# Fitting a nanobody to a Halobacillus G39P-domain protein

The surface this nanobody covers is mostly helical, with some adjoining loop, and it mixes hydrophobic side chains with acidic ones. It belongs to the replicative helicase inhibitor G39P N-terminal domain-containing protein from Halobacillus, of which the sequence here may be a single domain. All structures and binding effects below are computed predictions, not measurements.

Target: MKYDEAVEVLETMEELFNGKFKITKRKLDVFVPELERMAFIPVMEKLFDYAVVHPFPPTLSDIAVYEPKPNDHLEKMRQWDEEAAKVPEETKRLFEEKFNELLRKVSK

Starting nanobody: QVQLVESGGALVQPGGSLRLSCAASGFTFPILIMRWYRQAPGKEREWVAGMIVKLDYISYEDSVKGRFTISRDDARNTVYLQMNSLKPEDTAVYYCNVQSDGNYWGQGTQVTVSS

Computed backbone of the complex, before any changes:
Amino acid sequence: MKYDEAVEVLETMEELFNGKFKITKRKLDVFVPELERMAFIPVMEKLFDYAVVHPFPPTLSDIAVYEPKPNDHLEKMRQWDEEAAKVPEETKRLFEEKFNELLRKVSK
Amino acid sequence: QVQLVESGGALVQPGGSLRLSCAASGFTFPILIMRWYRQAPGKEREWVAGMIVKLDYISYEDSVKGRFTISRDDARNTVYLQMNSLKPEDTAVYYCNVQSDGNYWGQGTQVTVSS
């Protein structure tokens, strides 16, 4: 998210948790760089979901939703790993065996 | 000076309905968030429902969705929890929580669901 959006997240936290969360220069210096790596709309949604449940301010990890990095290749590999984790253990072993077999054929 | 008073807790049979009230008084700062929690014997306090007043943003714990409804009456400065299709698992002391210039808790109202 952009700098102005990161400040808006912090201002919303100060409003929702009045008296328990205060914006300071130290908090801006620490929180804004991390928020700039996150997606604004999803973070605001998590902030509202958190605030309706908890009477205390969140940490950044409680509301964090990171933007995809510019390397689509690595993201596709991570998505493949996540999909594989959803598959039963037996099916994973069979898939890995077929994949390794394919790699042997190509490497020749 | 700030007070939250819950009422409406009762003994009710499974499938019955209750309406809990939380009357707020003495607040000079706007009420920002209203929440309901409950605590069953031997269990930790758990969140039930909440509302961010300015946004009309409402959310429920999964086990009460479709059965419980949070609402407010600004003229009476009161928040309600309408509880329908009550189950024995809903037996607990129900607490109102209000976020304003600080966090405030009521003393609780007992709901018992038993045949």

Residues are numbered sequentially along each chain, rather than by an antibody scheme. Each variant is made from the running best and compared with it.

## 1. N103Y

Problem: The binder's Asn103, in CDR3, rests on target Pro55 and hydrogen-bonds to its backbone. What does N103Y do?

Solution: The variant is inferior by the score, so the starting design stays. Tyrosine keeps both interactions and reaches target Lys20, while binder Gln99 gains a hydrogen bond to the backbone of target Leu16. These contacts do not explain the decline.

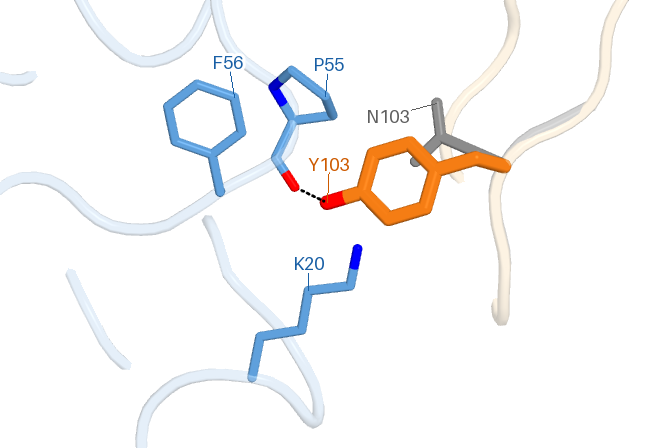
N103Y near target Lys20, Pro55 and Phe56, with the old side chain gray, the new one orange and target residues blue. Throughout, dashed lines are the polar contacts of just the one model drawn; the text goes by what most predictions agree on, which may be fewer bonds.

## 2. M51I, Y57N and N103W

Problem: In the binder's CDR2, Met51 grazes target Val52, and Tyr57 lies against target Phe48, Asp49 and Val52, hydrogen-bonding to the aspartate. How do M51I and Y57N fare alongside N103W, at the contact with target Pro55?

Solution: By the score, the combination is far inferior, and no reliable pose emerges. Losing the broad tyrosine ring is a plausible cause, but the three swaps cannot be separated.

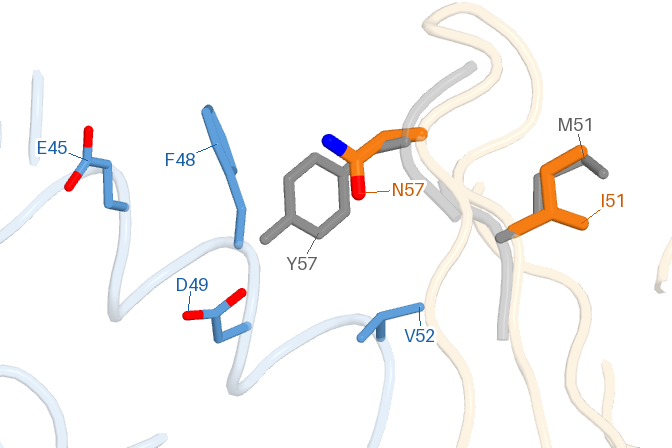
Y57N and M51I with target Glu45, Phe48, Asp49 and Val52.

## 3. F29M and G50S

Problem: The binder's Phe29, in CDR1, brushes target Asn18, and its Gly50, in CDR2, brushes target Val52. What follows from F29M with G50S?

Solution: This variant is far inferior by the score and cannot be placed on the target with confidence. Such light contacts explain little, though there may be no room for a side chain where the glycine sits.

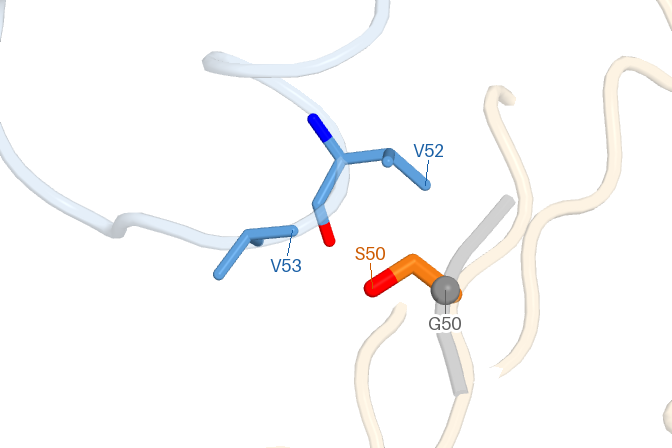
G50S beside target Val52 and Val53.

## 4. R35L

Problem: The binder's Arg35, in CDR1, hydrogen-bonds to the backbone of target Ala51 and His54 and lies against Val52, Val53 and Pro55. How does R35L compare?

Solution: It is inferior by the score. Leucine keeps the packing but cannot make the hydrogen bonds. New contacts elsewhere, including binder Trp105 on target Pro55, do not make up the difference. Arginine probably suits this spot because its tip donates hydrogen bonds to exposed backbone carbonyls where a helix ends.

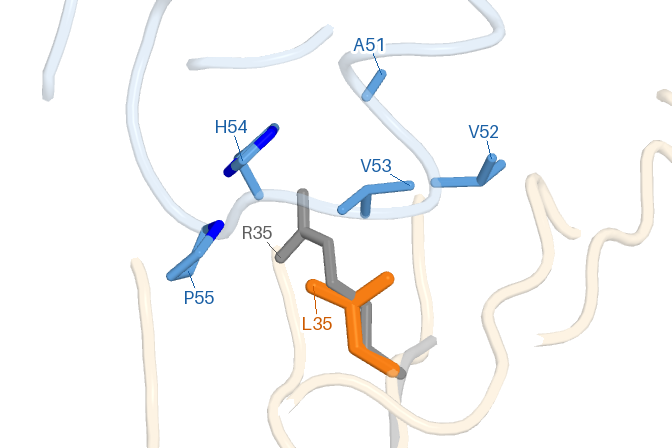
R35L with the target stretch from Ala51 to Pro55.

## 5. I52N

Problem: In CDR2, the binder's Ile52 sits against target Phe48 and Val52. What happens with I52N?

Solution: The score marks it far inferior, and the model finds no dependable pose. This swap stands alone, so the effect belongs to this position. The likely reason is that a polar amide gives up water to lie against hydrophobic side chains that offer no hydrogen bonds in return.

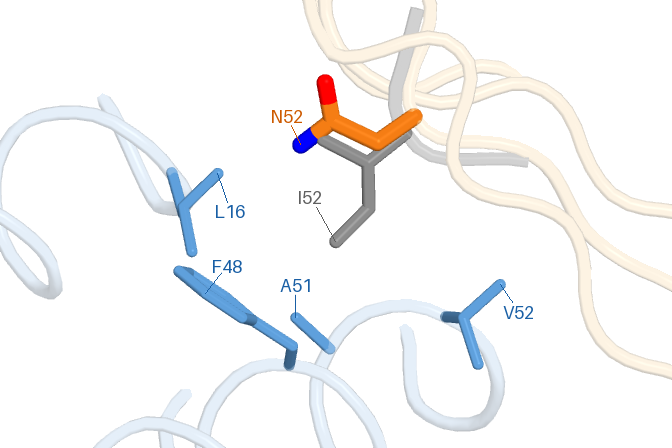
I52N with target Leu16, Phe48, Ala51 and Val52.

## 6. F29L

Problem: The binder's Phe29 has only a glancing contact with target Asn18. What is the effect of F29L?

Solution: The two designs are comparable by the score, and phenylalanine stays. Leucine makes no lasting contact with the target, which suggests that the ring contributes little to the interface.

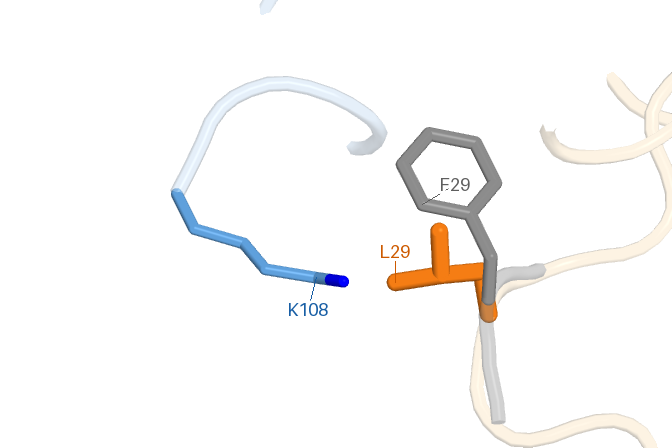
F29L, with target Lys108 drawn.

## 7. L32R

Problem: The binder's Leu32, in CDR1, skims target Glu15, Leu16 and Asn18. How does L32R fare?

Solution: The variant is superior by the score and becomes the running best. Arginine hydrogen-bonds to the backbone of target Glu15 and lies along Asn18. A long side chain with a polar tip seems to suit this largely polar edge better than leucine does.

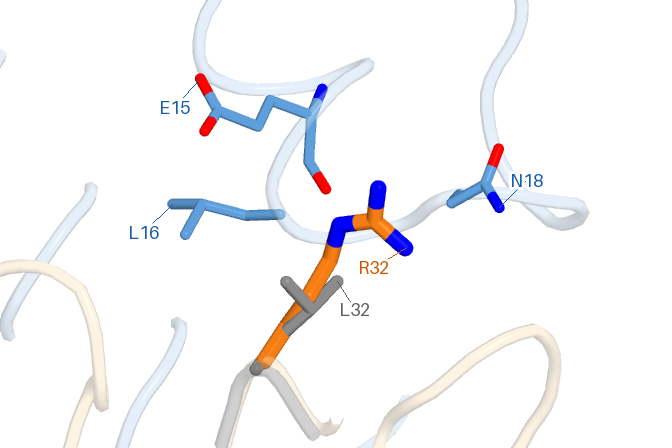
L32R beside target Glu15, Leu16 and Asn18.

## 8. K54Y

Problem: The binder's Lys54, in CDR2, forms a salt bridge with target Glu15. What does K54Y change?

Solution: By the score the variant is on a par with the running best, so lysine remains. Tyrosine rests on target Glu15 and Leu16. Either this packing offsets the lost charge pair, or the salt bridge is worth little to begin with.

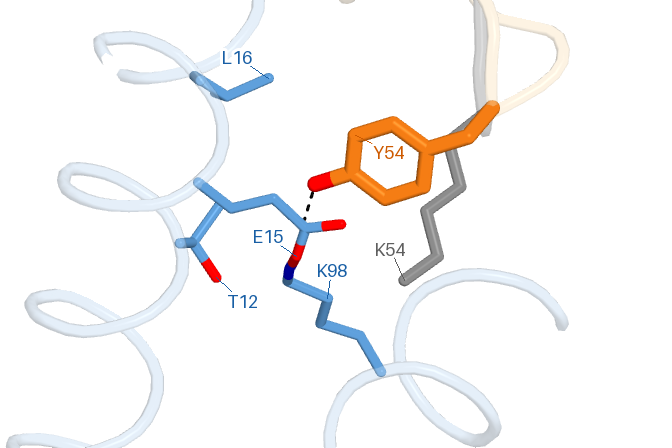
K54Y with target Thr12, Glu15, Leu16 and Lys98.

## 9. I33V, R35I and D101A

Problem: In the binder, Ile33 of CDR1 contacts target Leu16 and Ala51, Arg35 bonds to the backbone of target Ala51 and His54, and Asp101 of CDR3 grazes target Asn18 and Gly19. What comes of I33V, R35I and D101A together?

Solution: The result is far inferior by the score, with no trustworthy pose. Isoleucine, like leucine earlier, cannot supply the arginine's hydrogen bonds. Shortening binder Ile33 may add to the cost, but no single swap can be blamed.

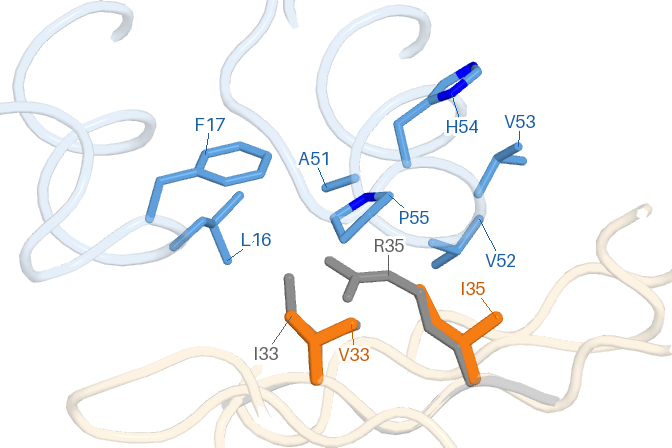
R35I and I33V with target Leu16, Phe17 and Ala51 through Pro55.

## 10. K54A and S59V

Problem: The binder's Lys54 pairs with target Glu15, and its Ser59, in CDR2, just reaches target Val52. How do K54A and S59V fare?

Solution: The variant is about level by the score and is not carried forward. Alanine has no steady hold on the target, while the new valine settles against target Val52. The two effects could cancel, but together with K54Y this suggests that the salt bridge is dispensable.

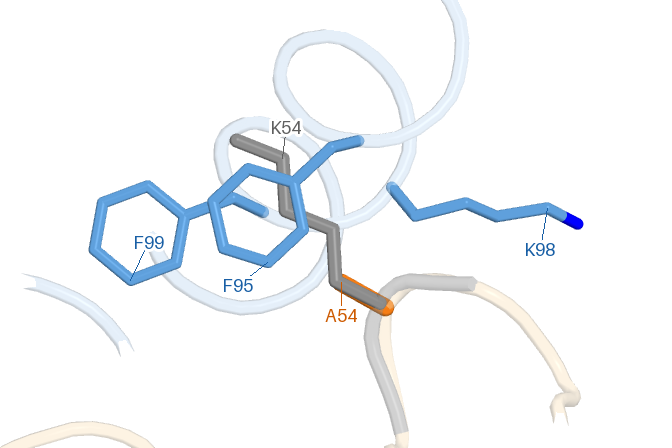
K54A, with target Phe95, Lys98 and Phe99 drawn.

## 11. Y57W and S59R

Problem: The binder's Tyr57 lies on target Phe48 and Val52 and hydrogen-bonds to Asp49, while its Ser59 grazes target Val52. What do Y57W and S59R do?

Solution: This pair is superior by the score, and both swaps enter the running best. Tryptophan contacts target Glu45 and Phe48 and keeps a hydrogen bond to Asp49. Arginine forms a salt bridge with that same aspartate and lies against target Val52. Both swaps offer a nonpolar surface plus a hydrogen-bond donor, which plausibly suits a helix face that is part hydrophobic and part acidic. Their separate shares are unknown.

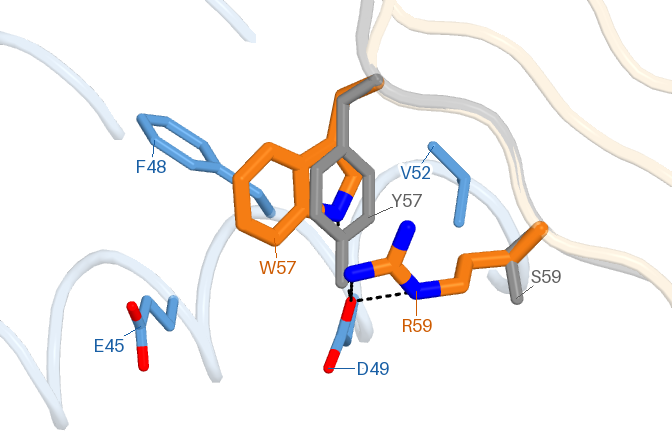
Y57W and S59R beside target Glu45, Phe48, Asp49 and Val52.

## 12. L55W, S100A and D101S

Problem: The binder's Leu55, in CDR2, contacts target Phe48. Its CDR3 residues Ser100 and Asp101 brush target Asn18, and the latter also brushes Gly19. How do L55W, S100A and D101S compare?

Solution: Superior by the score, this variant takes over as the running best. Tryptophan spans target Thr12 and Phe48, the new serine makes a backbone hydrogen bond to target Asn18, and alanine still only grazes it. The salt bridge to target Glu15 now comes from binder Lys54 rather than Arg32, and binder Asn103 loses its packing against target Pro55. The wider ring and the new hydrogen bond may both help, though neither is tested alone.

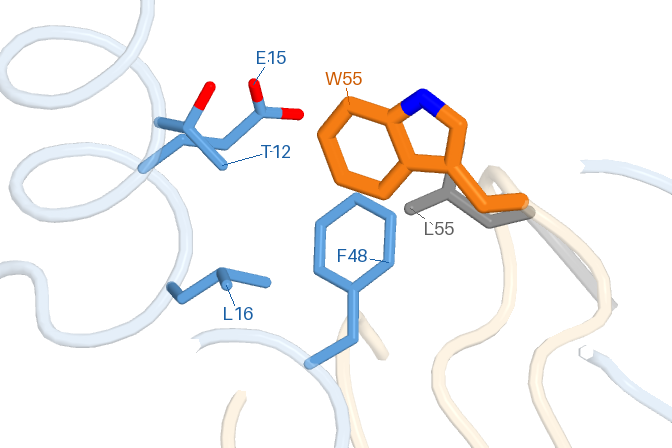
L55W with target Thr12, Glu15, Leu16 and Phe48.

## 13. R32Y and G50I

Problem: The binder's Arg32 lies along target Asn18, and its Gly50 lightly touches target Val52. What is the outcome of R32Y with G50I?

Solution: The variant is far inferior by the score, and its placement on the target is uncertain. As with G50S, a side chain in place of the glycine may crowd the interface. Losing the arginine that helped earlier could also matter.

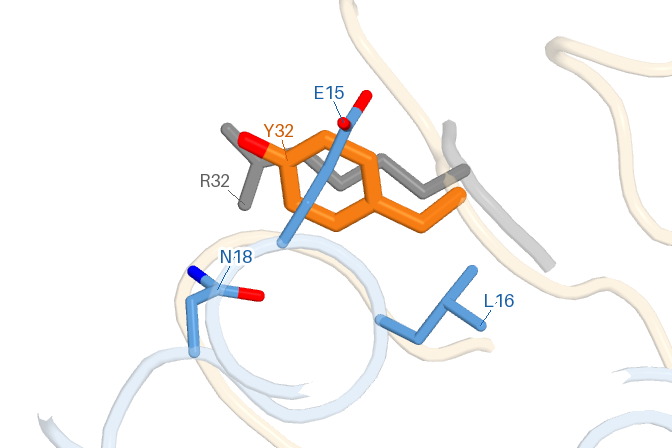
R32Y with target Glu15, Leu16 and Asn18.

## 14. D56S

Problem: The binder's Asp56, in CDR2, has no consistent contact with the target. What does D56S do?

Solution: The score is essentially unchanged, and aspartate is kept. Serine also stays clear of the target, so this position probably has little direct role at the interface.

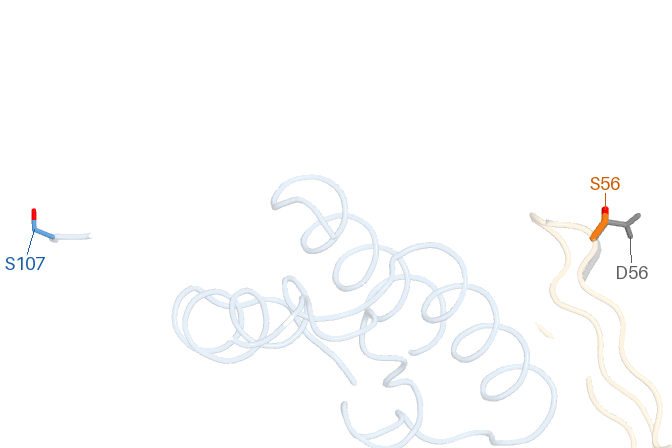
D56S, with target Ser107 drawn.

## 15. I52T, I58P and Q99V

Problem: The binder's Ile52 now contacts target Leu16, Phe48 and Val52. Its Ile58, in CDR2, has no regular partner, and its Gln99, in CDR3, hydrogen-bonds to the backbone of target Asn18. What follows from I52T, I58P and Q99V?

Solution: Together they are far inferior by the score. Threonine keeps only target Phe48, and neither proline nor valine holds a contact. Binder Gln99 and Ser101 both lose their bonds to target Asn18, and small gains elsewhere do not compensate. The thinner hydrophobic packing echoes I52N, although the lost bonds or a backbone strained by proline could also be responsible.

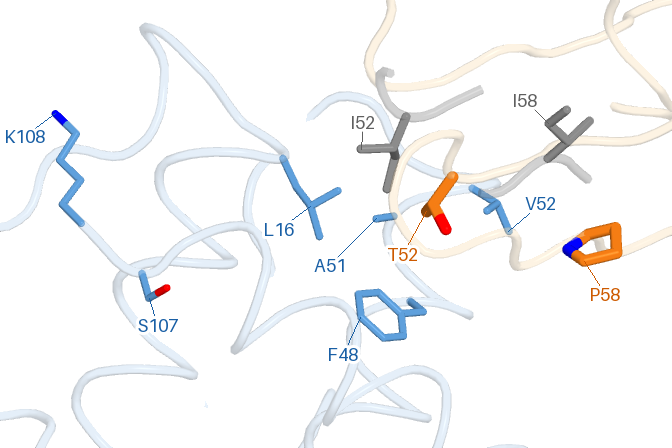
I52T and I58P, with target residues including Leu16, Phe48, Ala51 and Val52.

## 16. R35E, D56Y and G102I

Problem: The binder's Arg35 bonds to the backbone of target Ala51 and His54, while its Asp56 and its CDR3 residue Gly102 have no steady contacts. How do R35E, D56Y and G102I fare?

Solution: By the score this variant is far inferior. The nanobody adopts a different pose, with the glutamate against target Ile41 and the other two new residues unengaged. A carboxylate cannot donate hydrogen bonds to backbone carbonyls, which may explain the move, though the other swaps could contribute.

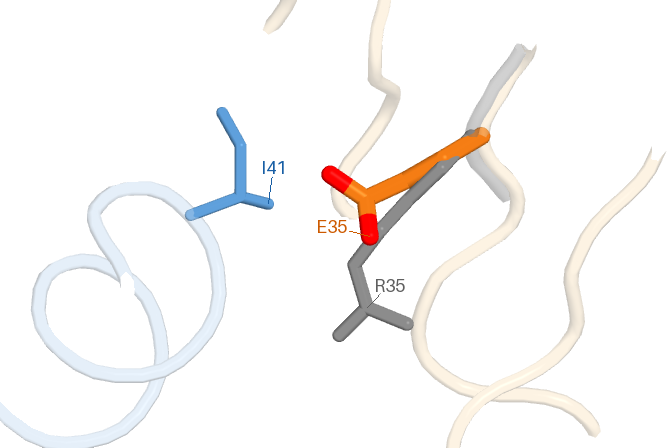
R35E beside target Ile41.

## 17. G50Y, N97Q and A100H

Problem: The binder's Gly50 grazes target Val52, and its CDR3 residues Asn97 and Ala100 graze target Pro55 and Asn18, respectively. What happens with G50Y, N97Q and A100H?

Solution: The variant is far inferior by the score and yields no convincing pose. All three swaps add bulk close to the target, so crowding is a reasonable guess. Every variant that replaces binder Gly50 fares this way, but each carries other swaps too.

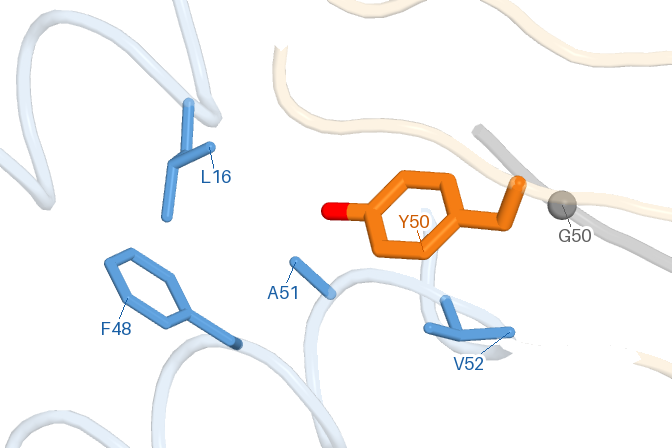
G50Y with target Leu16, Phe48, Ala51 and Val52.

## The final design

The overall best is variant 12, which carries L32R, L55W, Y57W, S59R, S100A and D101S. It is far superior to the starting design by the score, and its interface is predicted with confidence.

Final nanobody: QVQLVESGGALVQPGGSLRLSCAASGFTFPIRIMRWYRQAPGKEREWVAGMIVKWDWIRYEDSVKGRFTISRDDARNTVYLQMNSLKPEDTAVYYCNVQASGNYWGQGTQVTVSS

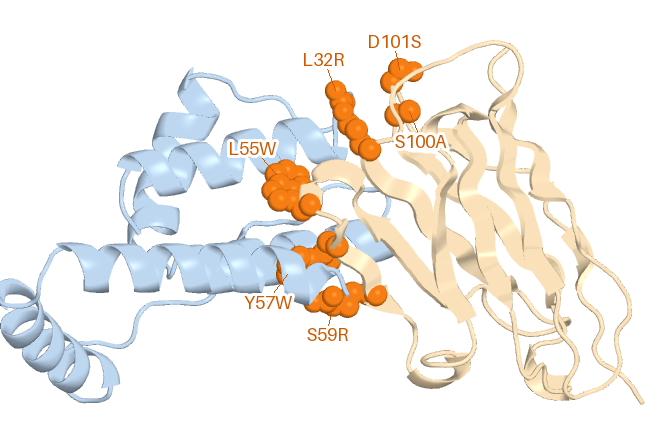
The whole final complex, with the target pale blue, the binder pale orange and the side chains that differ from the start as orange spheres.

## What the target wants from a binder

The predictions favor hydrophobic cover over target Leu16, Phe48 and Val52. Binder Ile52 touches all three, with Ile33 and the tryptophans at 55 and 57 around it.

They also favor hydrogen-bond donors facing the target backbone from Ala51 to His54. Binder Arg35 is the best-supported example, joined by the framework residues Tyr37 and Trp47, which are never varied here.

At the edges, the preferred design has binder Arg59 paired with target Asp49, and binder Arg32, Gln99 and Ser101 gathered around target Asn18. Binder positions 29, 54 and 56 tolerate the replacements tried.

The predictions disfavor a smaller, polar residue at binder position 52, the loss of arginine at 35, and tyrosine at 103. With less certainty, they also argue against any side chain in place of binder Gly50.